The target was the RNA polymerase-binding protein Rnk from Steroidobacteraceae.

Target sequence: MRDHPIVISEPDARVLRGLLSARATRGHDQEHLEELSLELERAQVLKPEQVAADVVTMHKPLRILDLSNGSRQELTLVGPADANVSARRISVLAPLGTALLGYREGDEVEWLMPGGVRRIRIESVQSAHVGAH

Starting minibinder sequence: MEEAIRRLQREHEVPDELMRRIVREFMRFLRRQGAGPEDPDFEEEFADYAGTLMFLIEDQLRKYRQ

Modelled complex:
């Protein structure tokens, strides 16, 4: 967990709080979701236009570098209902999604995999396709 | 769940023996995280971890093909 609050937009914060509330009605709380809940409590919540372009937000494509093996992957964080790993849309509630959300280009995050903790660098965050309506 | 695993196997062209080992490792990991097939909410929990499975597949394929 980083020392600084994550940055998140007001609409994304509302979506995430709703998703986490729905998950809290289950009998098994997952550690990464508990951590996300704590991060949201201390998050810097901004209007969408105030969120810097290099911040990882929902629906904004990003590229990561896995420092363990040098591979690069593109992905987009989405709500669980829109998740499709084959299309590189990862649930924001997945462990990888919770590790990336609200951090910035150049940040390194840790993510638990079978076989151990992986270090990931956020290489780029692309703006949503503003001209593609 | 089983359909999602089969789809990932087909899409990544994972040999059967390798896929069985990947799935076994993935399921051990889920159990350590407090998730597992005995949980009535397992299908939704699996959906949360499907990205982990995809990255594990890609990592293992990279090693396998070298």
């Amino acid at each position: 967990m980083r020392d600084h609050p994550i940055v998140i937009s007001e609409p994304d914060a509302r979506v995430l709080r709703g998703l986490l509330s729905a998950r809290a009605t289950r009998g098994h709380d997952q550690e990464h979701l508990e951590e996300l809940s704590l991060e949201l409590e201390r998050a810097q919540v901004l209007k969408p236009e105030q969120v810097a372009a290099d911040v990882v937000t929902m629906h904004k494509p990003l590229r990561i570098l896995d420092l363990s093996n040098g591979s690069r992957q593109e992905l987009t964080l989405v709500g669980p209902a829109d998740a499709n790993v084959s299309a590189r849309r990862i649930s924001v509630l997945a462990p990888l999604g919770t590790a990336l959300l609200g951090y910035r280009e150049g940040d390194e995050v840790e993510w638990l995999m079978p076989g151990g903790v992986r270090r990931i660098r956020i290489e780029s965050v692309q703006s949503a396709h503003v001209g593609a309506h | 769940m089983e359909e999602a695993i089969r789809r990932l196997q087909r899409e990544h062209e994972v040999p059967d023996e390798l896929m069985r080992r990947i799935v076994r490792e993935f399921m051990r990991f889920l159990r350590r995280q407090g998730a597992g097939p005995e949980d009535p909410d397992f299908e939704e929990e699996f959906a949360d971890y499907a990205g982990t499975l995809m990255f594990l597949i890609e990592d293992q394929l990279r090693k396998y093909r070298q």

All structures and binding outcomes described here were computed, not measured.

## Mutant 1: E25M

Predicted affinity for E25M stayed about the same as for the starting design. In binder helix 2, glutamate had rested against target P114, whereas methionine only grazed it, so the more hydrophobic side chain added no packing. The mutation was not kept.

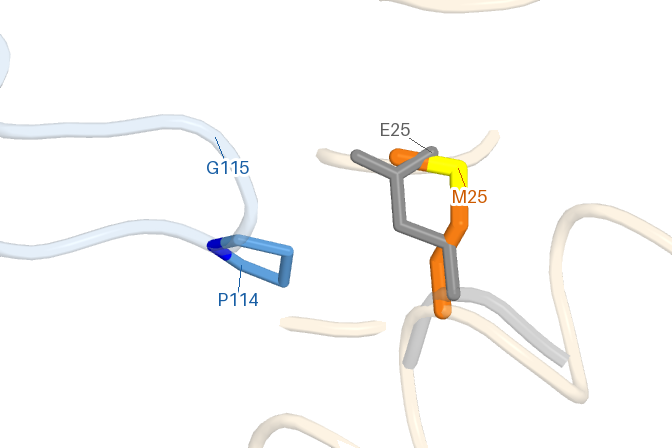
E25M near target P114 and G115, with the old side chain gray, the new one orange and target residues blue. In every panel, a dashed line is a polar contact in that particular model; only those that persist from model to model count as bonds in the text.

## Mutant 2: T52R+L56R

With T52R+L56R, modelled binding got far worse. These helix 3 positions had packed against target P114 and M113, respectively, and neither arginine could be placed reliably. Long, charged side chains probably suited this nonpolar patch poorly, though their separate effects were unknown. Both were dropped.

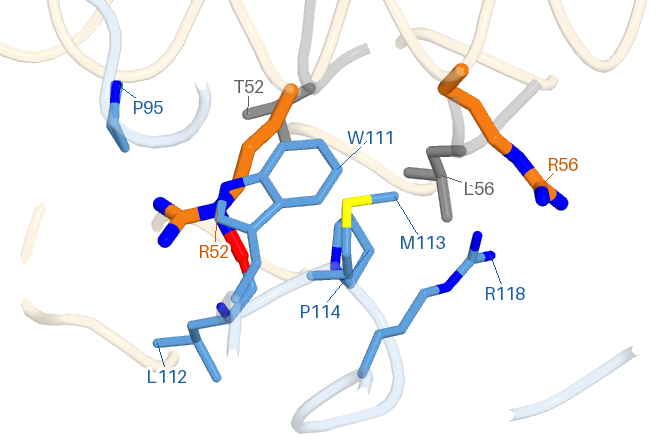
T52R+L56R with target P95, W111, L112, M113, P114 and R118.

## Mutant 3: A35V

A35V was predicted to bind more tightly than the running best, and replaced it. This loop alanine had made no consistent contact, while valine brushed target Q30. Binder D39 also lost its hydrogen bond to target H28, so the contacts did not readily explain the gain.

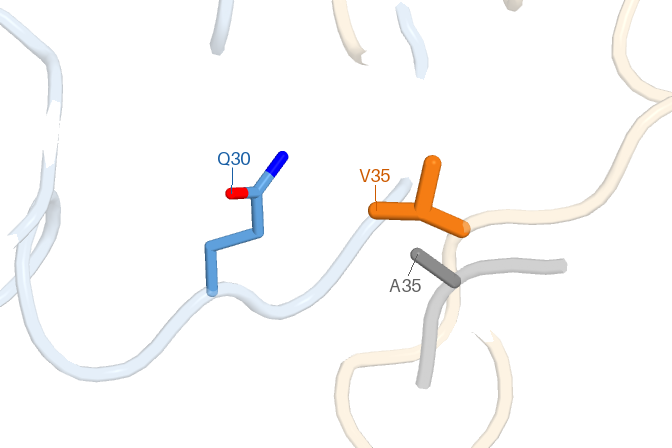
A35V beside target Q30.

## Mutant 4: F29L+E44N

In the modelled complex, F29L+E44N bound far less favorably than the running best and was discarded. F29 in helix 2 had covered target L112, M113 and P114, and E44 in helix 3 had formed salt bridges with target R23 and R26. Neither replacement had a dependable position. Lost packing, lost charge pairing or both may have been responsible.

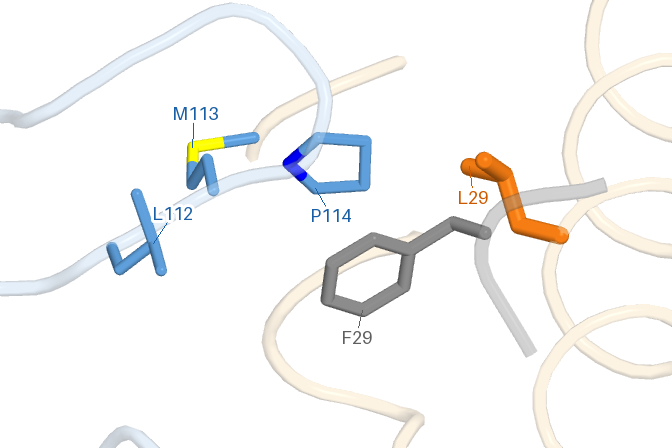
F29L with target L112, M113 and P114.

## Mutant 5: R7Q

Predicted affinity for R7Q was essentially unchanged. Arginine and glutamine each only skimmed target S86 from helix 1, suggesting that the positive charge contributed little there. R7 was retained.

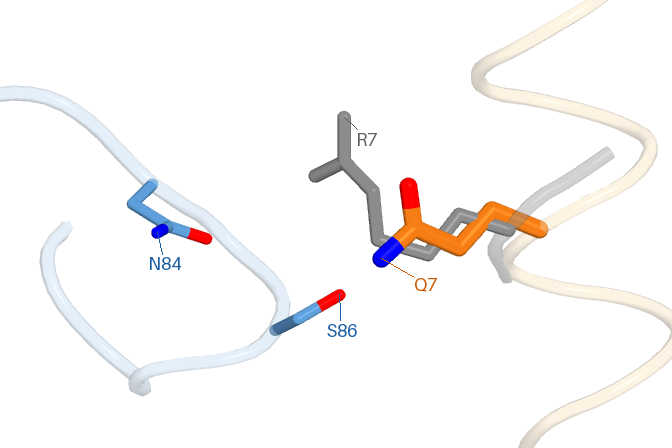
R7Q near target N84 and S86.

## Mutant 6: M1P

When it came to M1P, computed binding improved, and the mutation was carried forward. Neither residue at the binder's N-terminus had a stable target contact. Elsewhere, binder D41 lost a salt bridge to target R26, and binder D48 a hydrogen bond to target S91. These changes left the improvement unexplained.

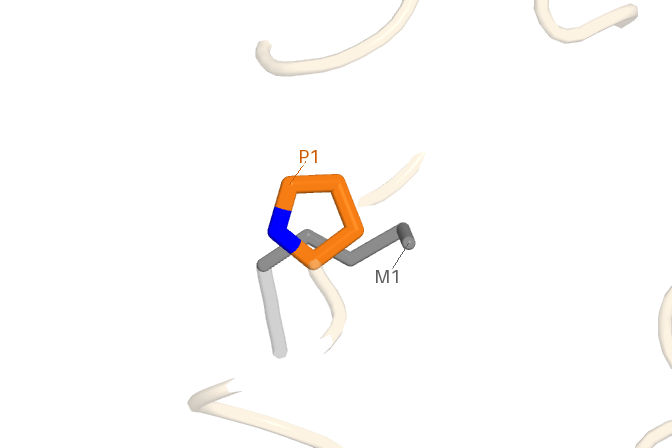
M1P, with no target residue close enough to draw.

## Mutant 7: D59P

D59P was expected to bind far more loosely than the running best and was rejected. Aspartate in helix 3 had made a hydrogen bond to target N69 and a salt bridge to target R118; proline scarcely reached N69. Lacking a backbone amide hydrogen, it may also have disturbed the helix. A restored salt bridge from binder D41 to target R26 and packing of binder F55 against target L75 did not compensate.

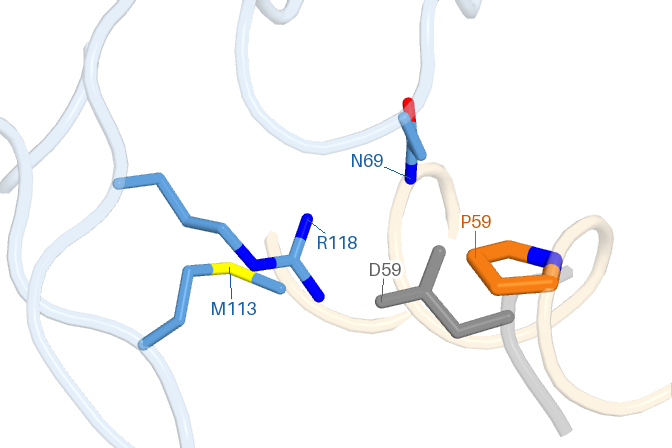
D59P with target N69, M113 and R118.

## Mutant 8: E45K+L56Y

In the computed complex, E45K+L56Y bound more favorably and became the running best. In helix 3, E45 had hydrogen-bonded to target H28, whereas lysine formed a salt bridge with target D29 and lay against Q30. L56 had by then been contacting target P114, while the broader tyrosine spanned M113 and P114.

Either charge pairing or aromatic packing could have helped. The gain came although binder E25, T52 and F55 lost packing against that same M113–P114 patch, and binder K63 came near the similarly charged target R118.

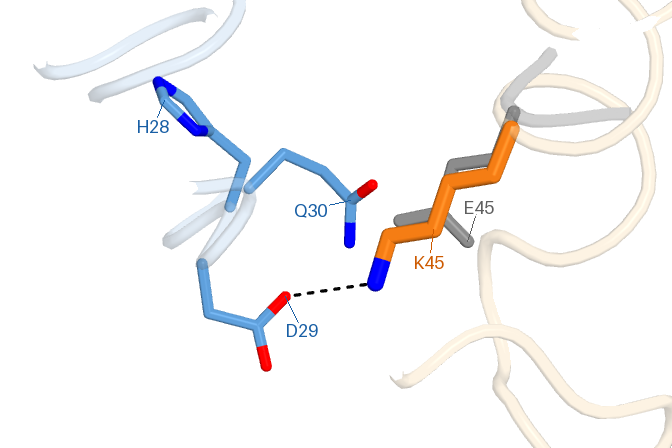
E45K with target H28, D29 and Q30.

## Mutant 9: Q9R+E58Q

Predicted affinity for Q9R+E58Q held roughly level, and neither mutation was kept. Position 9 in helix 1 had no lasting contact either way. In helix 3, Q58 preserved the hydrogen bond to target Q73 but gave up the salt bridge to R88. That bridge may have been dispensable, or offset by a new backbone hydrogen bond between binder Q33 and target Q30 and renewed packing of binder F55 against target M113.

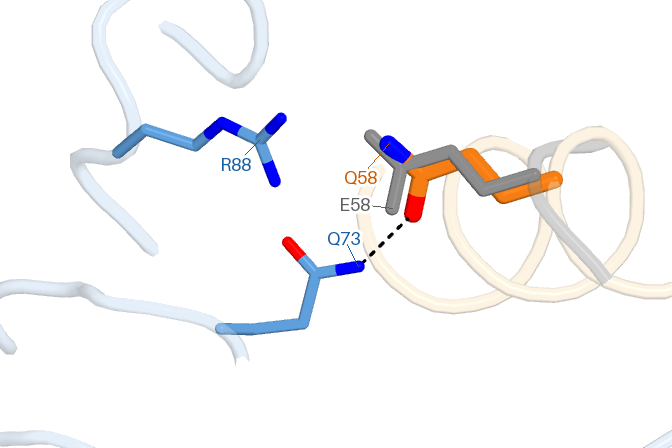
E58Q with target Q73 and R88.

## Mutant 10: R10E

With R10E, modelled binding stayed about where it was. Neither residue engaged the target consistently from helix 1, which probably explained why reversing the charge mattered so little. The running best stood.

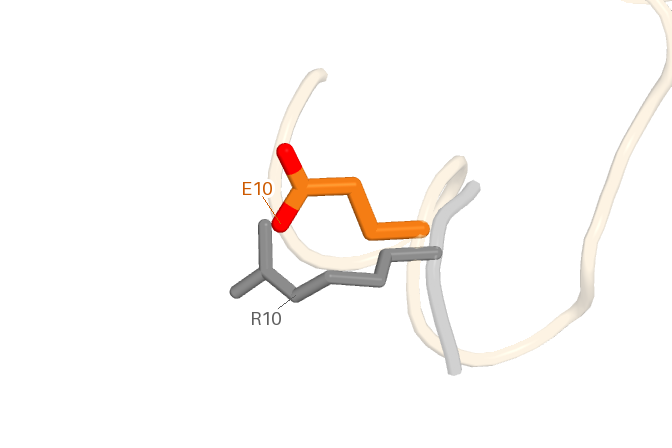
R10E, with no target residue within drawing range.

## Mutant 11: G36D

G36D was predicted to be on par with the running best and was set aside. This binder loop position made no persistent target contact as glycine or aspartate, and apparently tolerated a charged side chain.

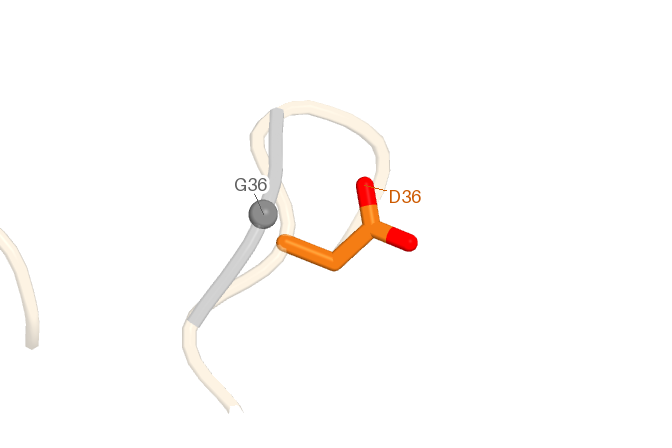
G36D, with no target residue near enough to show.

## Mutant 12: F29M

In the modelled complex, F29M bound about as favorably as the running best and was not adopted. Methionine preserved the packing from helix 2 against target L112, M113 and P114, suggesting that a flexible hydrophobic chain could stand in for the ring. Binder F26 and Q33 gained contact with target P114 and L112, respectively, while binder M54 lost contact with target R88.

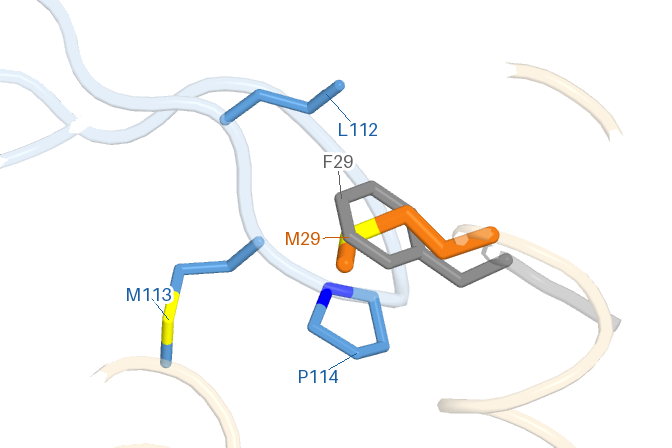
F29M with target L112, M113 and P114.

## Mutant 13: K45H

Predicted affinity for K45H remained about the same, and lysine stayed. Histidine still lay against target Q30 but lacked the salt bridge to D29. This suggested that the bridge was not essential, and cautioned against crediting it for the gain from E45K+L56Y.

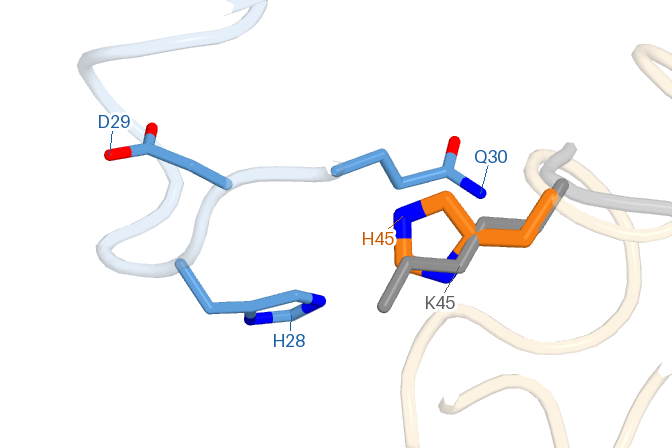
K45H with target H28, D29 and Q30.

## Mutant 14: G51S

For G51S, computed binding got better, giving a new running best. Glycine in helix 3 had made only marginal contact with target V85 and I90, whereas serine packed against I90. The small side chain plausibly filled a gap, and replacing flexible glycine may have steadied the helix. Binder Q33 also gained a backbone hydrogen bond with target Q30, and binder Y49 gained packing against target H32.

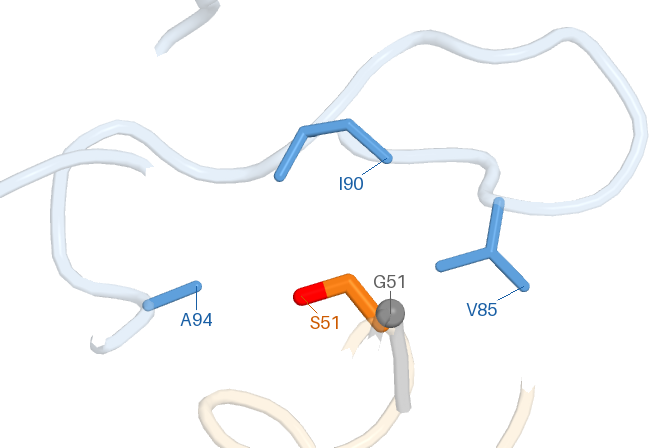
G51S with target V85, I90 and A94.

## Mutant 15: Y56F+D59E

Y56F+D59E was expected to bind about as tightly as the running best and was not carried forward. Phenylalanine covered target M113 and P114 as tyrosine had, so the hydroxyl seemed unnecessary. Glutamate kept the salt bridge to target R118 but lost the hydrogen bond to N69. Binder K63 no longer sat near target R118, which might have offset that loss.

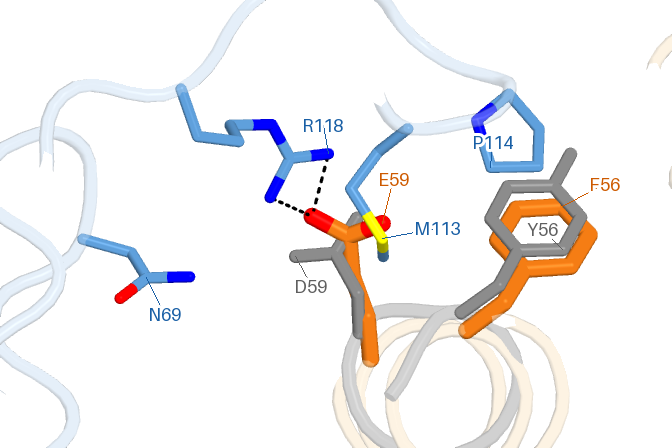
Y56F+D59E with target N69, M113, P114 and R118.

## Mutant 16: F26D+F55V

In the computed complex, F26D+F55V bound far less favorably than the running best and was dropped. F55 in helix 3 had nestled against target Q73, L96 and W111; the smaller valine contacted Q73, W111 and M113 but missed L96. Position 26 in helix 2 only grazed target P114 before and after, although a charge there could have upset the binder's own fold.

Either mutation might have caused the decline. It occurred despite new packing of binder D41 and T52 against target H28 and M113, respectively, and separation of binder K63 from target R118.

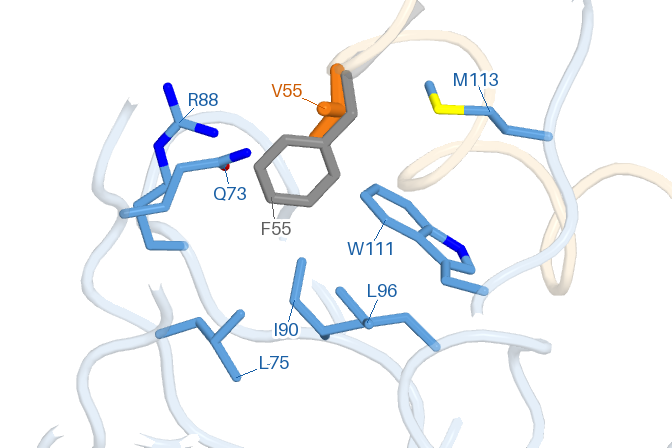
F55V with target Q73, L75, R88, I90, L96, W111 and M113.

## Mutant 17: E44T+D48A

Predicted affinity for E44T+D48A was about level with the running best, which stood. In helix 3, E44 had formed salt bridges with target R23 and R26, and D48 with R23. Threonine merely brushed target R23, alanine skimmed target A94 and P95, and binder Q33 lost its backbone hydrogen bond with target Q30. The bridges therefore looked dispensable here, hinting that lost charge alone did not explain the F29L+E44N result.

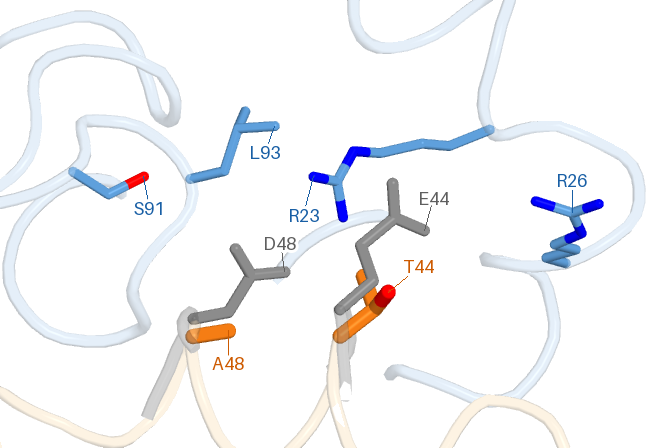
E44T+D48A with target R23, R26, S91 and L93.

## The overall design and the target's preferences

The overall best was M1P+A35V+E45K+G51S+L56Y, which had a confidently modelled interface and was predicted to bind far better than the start.

Final sequence: PEEAIRRLQREHEVPDELMRRIVREFMRFLRRQGVGPEDPDFEEKFADYASTLMFYIEDQLRKYRQ

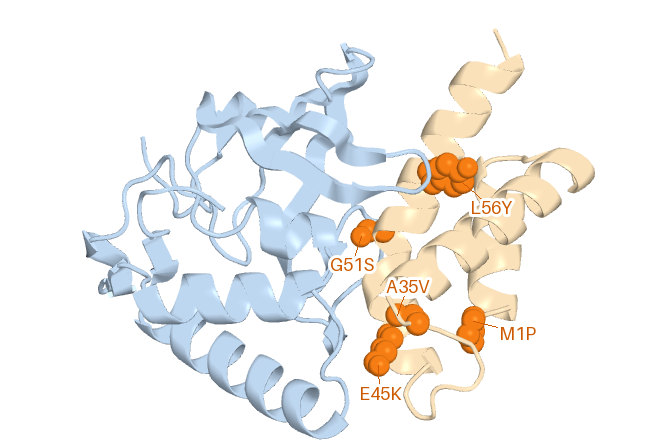
The whole final complex, with the target pale blue, the binder pale orange and side chains that differ from the start as orange spheres.

The predictions favored an interface carried by binder helix 3, with support from helix 2. Target L112, M113 and P114 appeared to want large hydrophobic partners: phenylalanine or methionine at binder position 29, and tyrosine or phenylalanine at 56. The best model also placed binder F55 against target L96 and W111, a small serine at 51 against target I90, and an acidic residue at 59 opposite target R118. Binder Y49 and M54 added packing but were never varied, while P1 and V35 were favored for unclear reasons.

The salt bridges from binder positions 44, 45, 48 and 58 seemed negotiable, though they were never all removed together. The predictions argued against proline at 59 and against the pairs T52R+L56R, F29L+E44N and F26D+F55V. Taken together, they favored keeping helix 3 intact and the central hydrophobic side chains large and uncharged.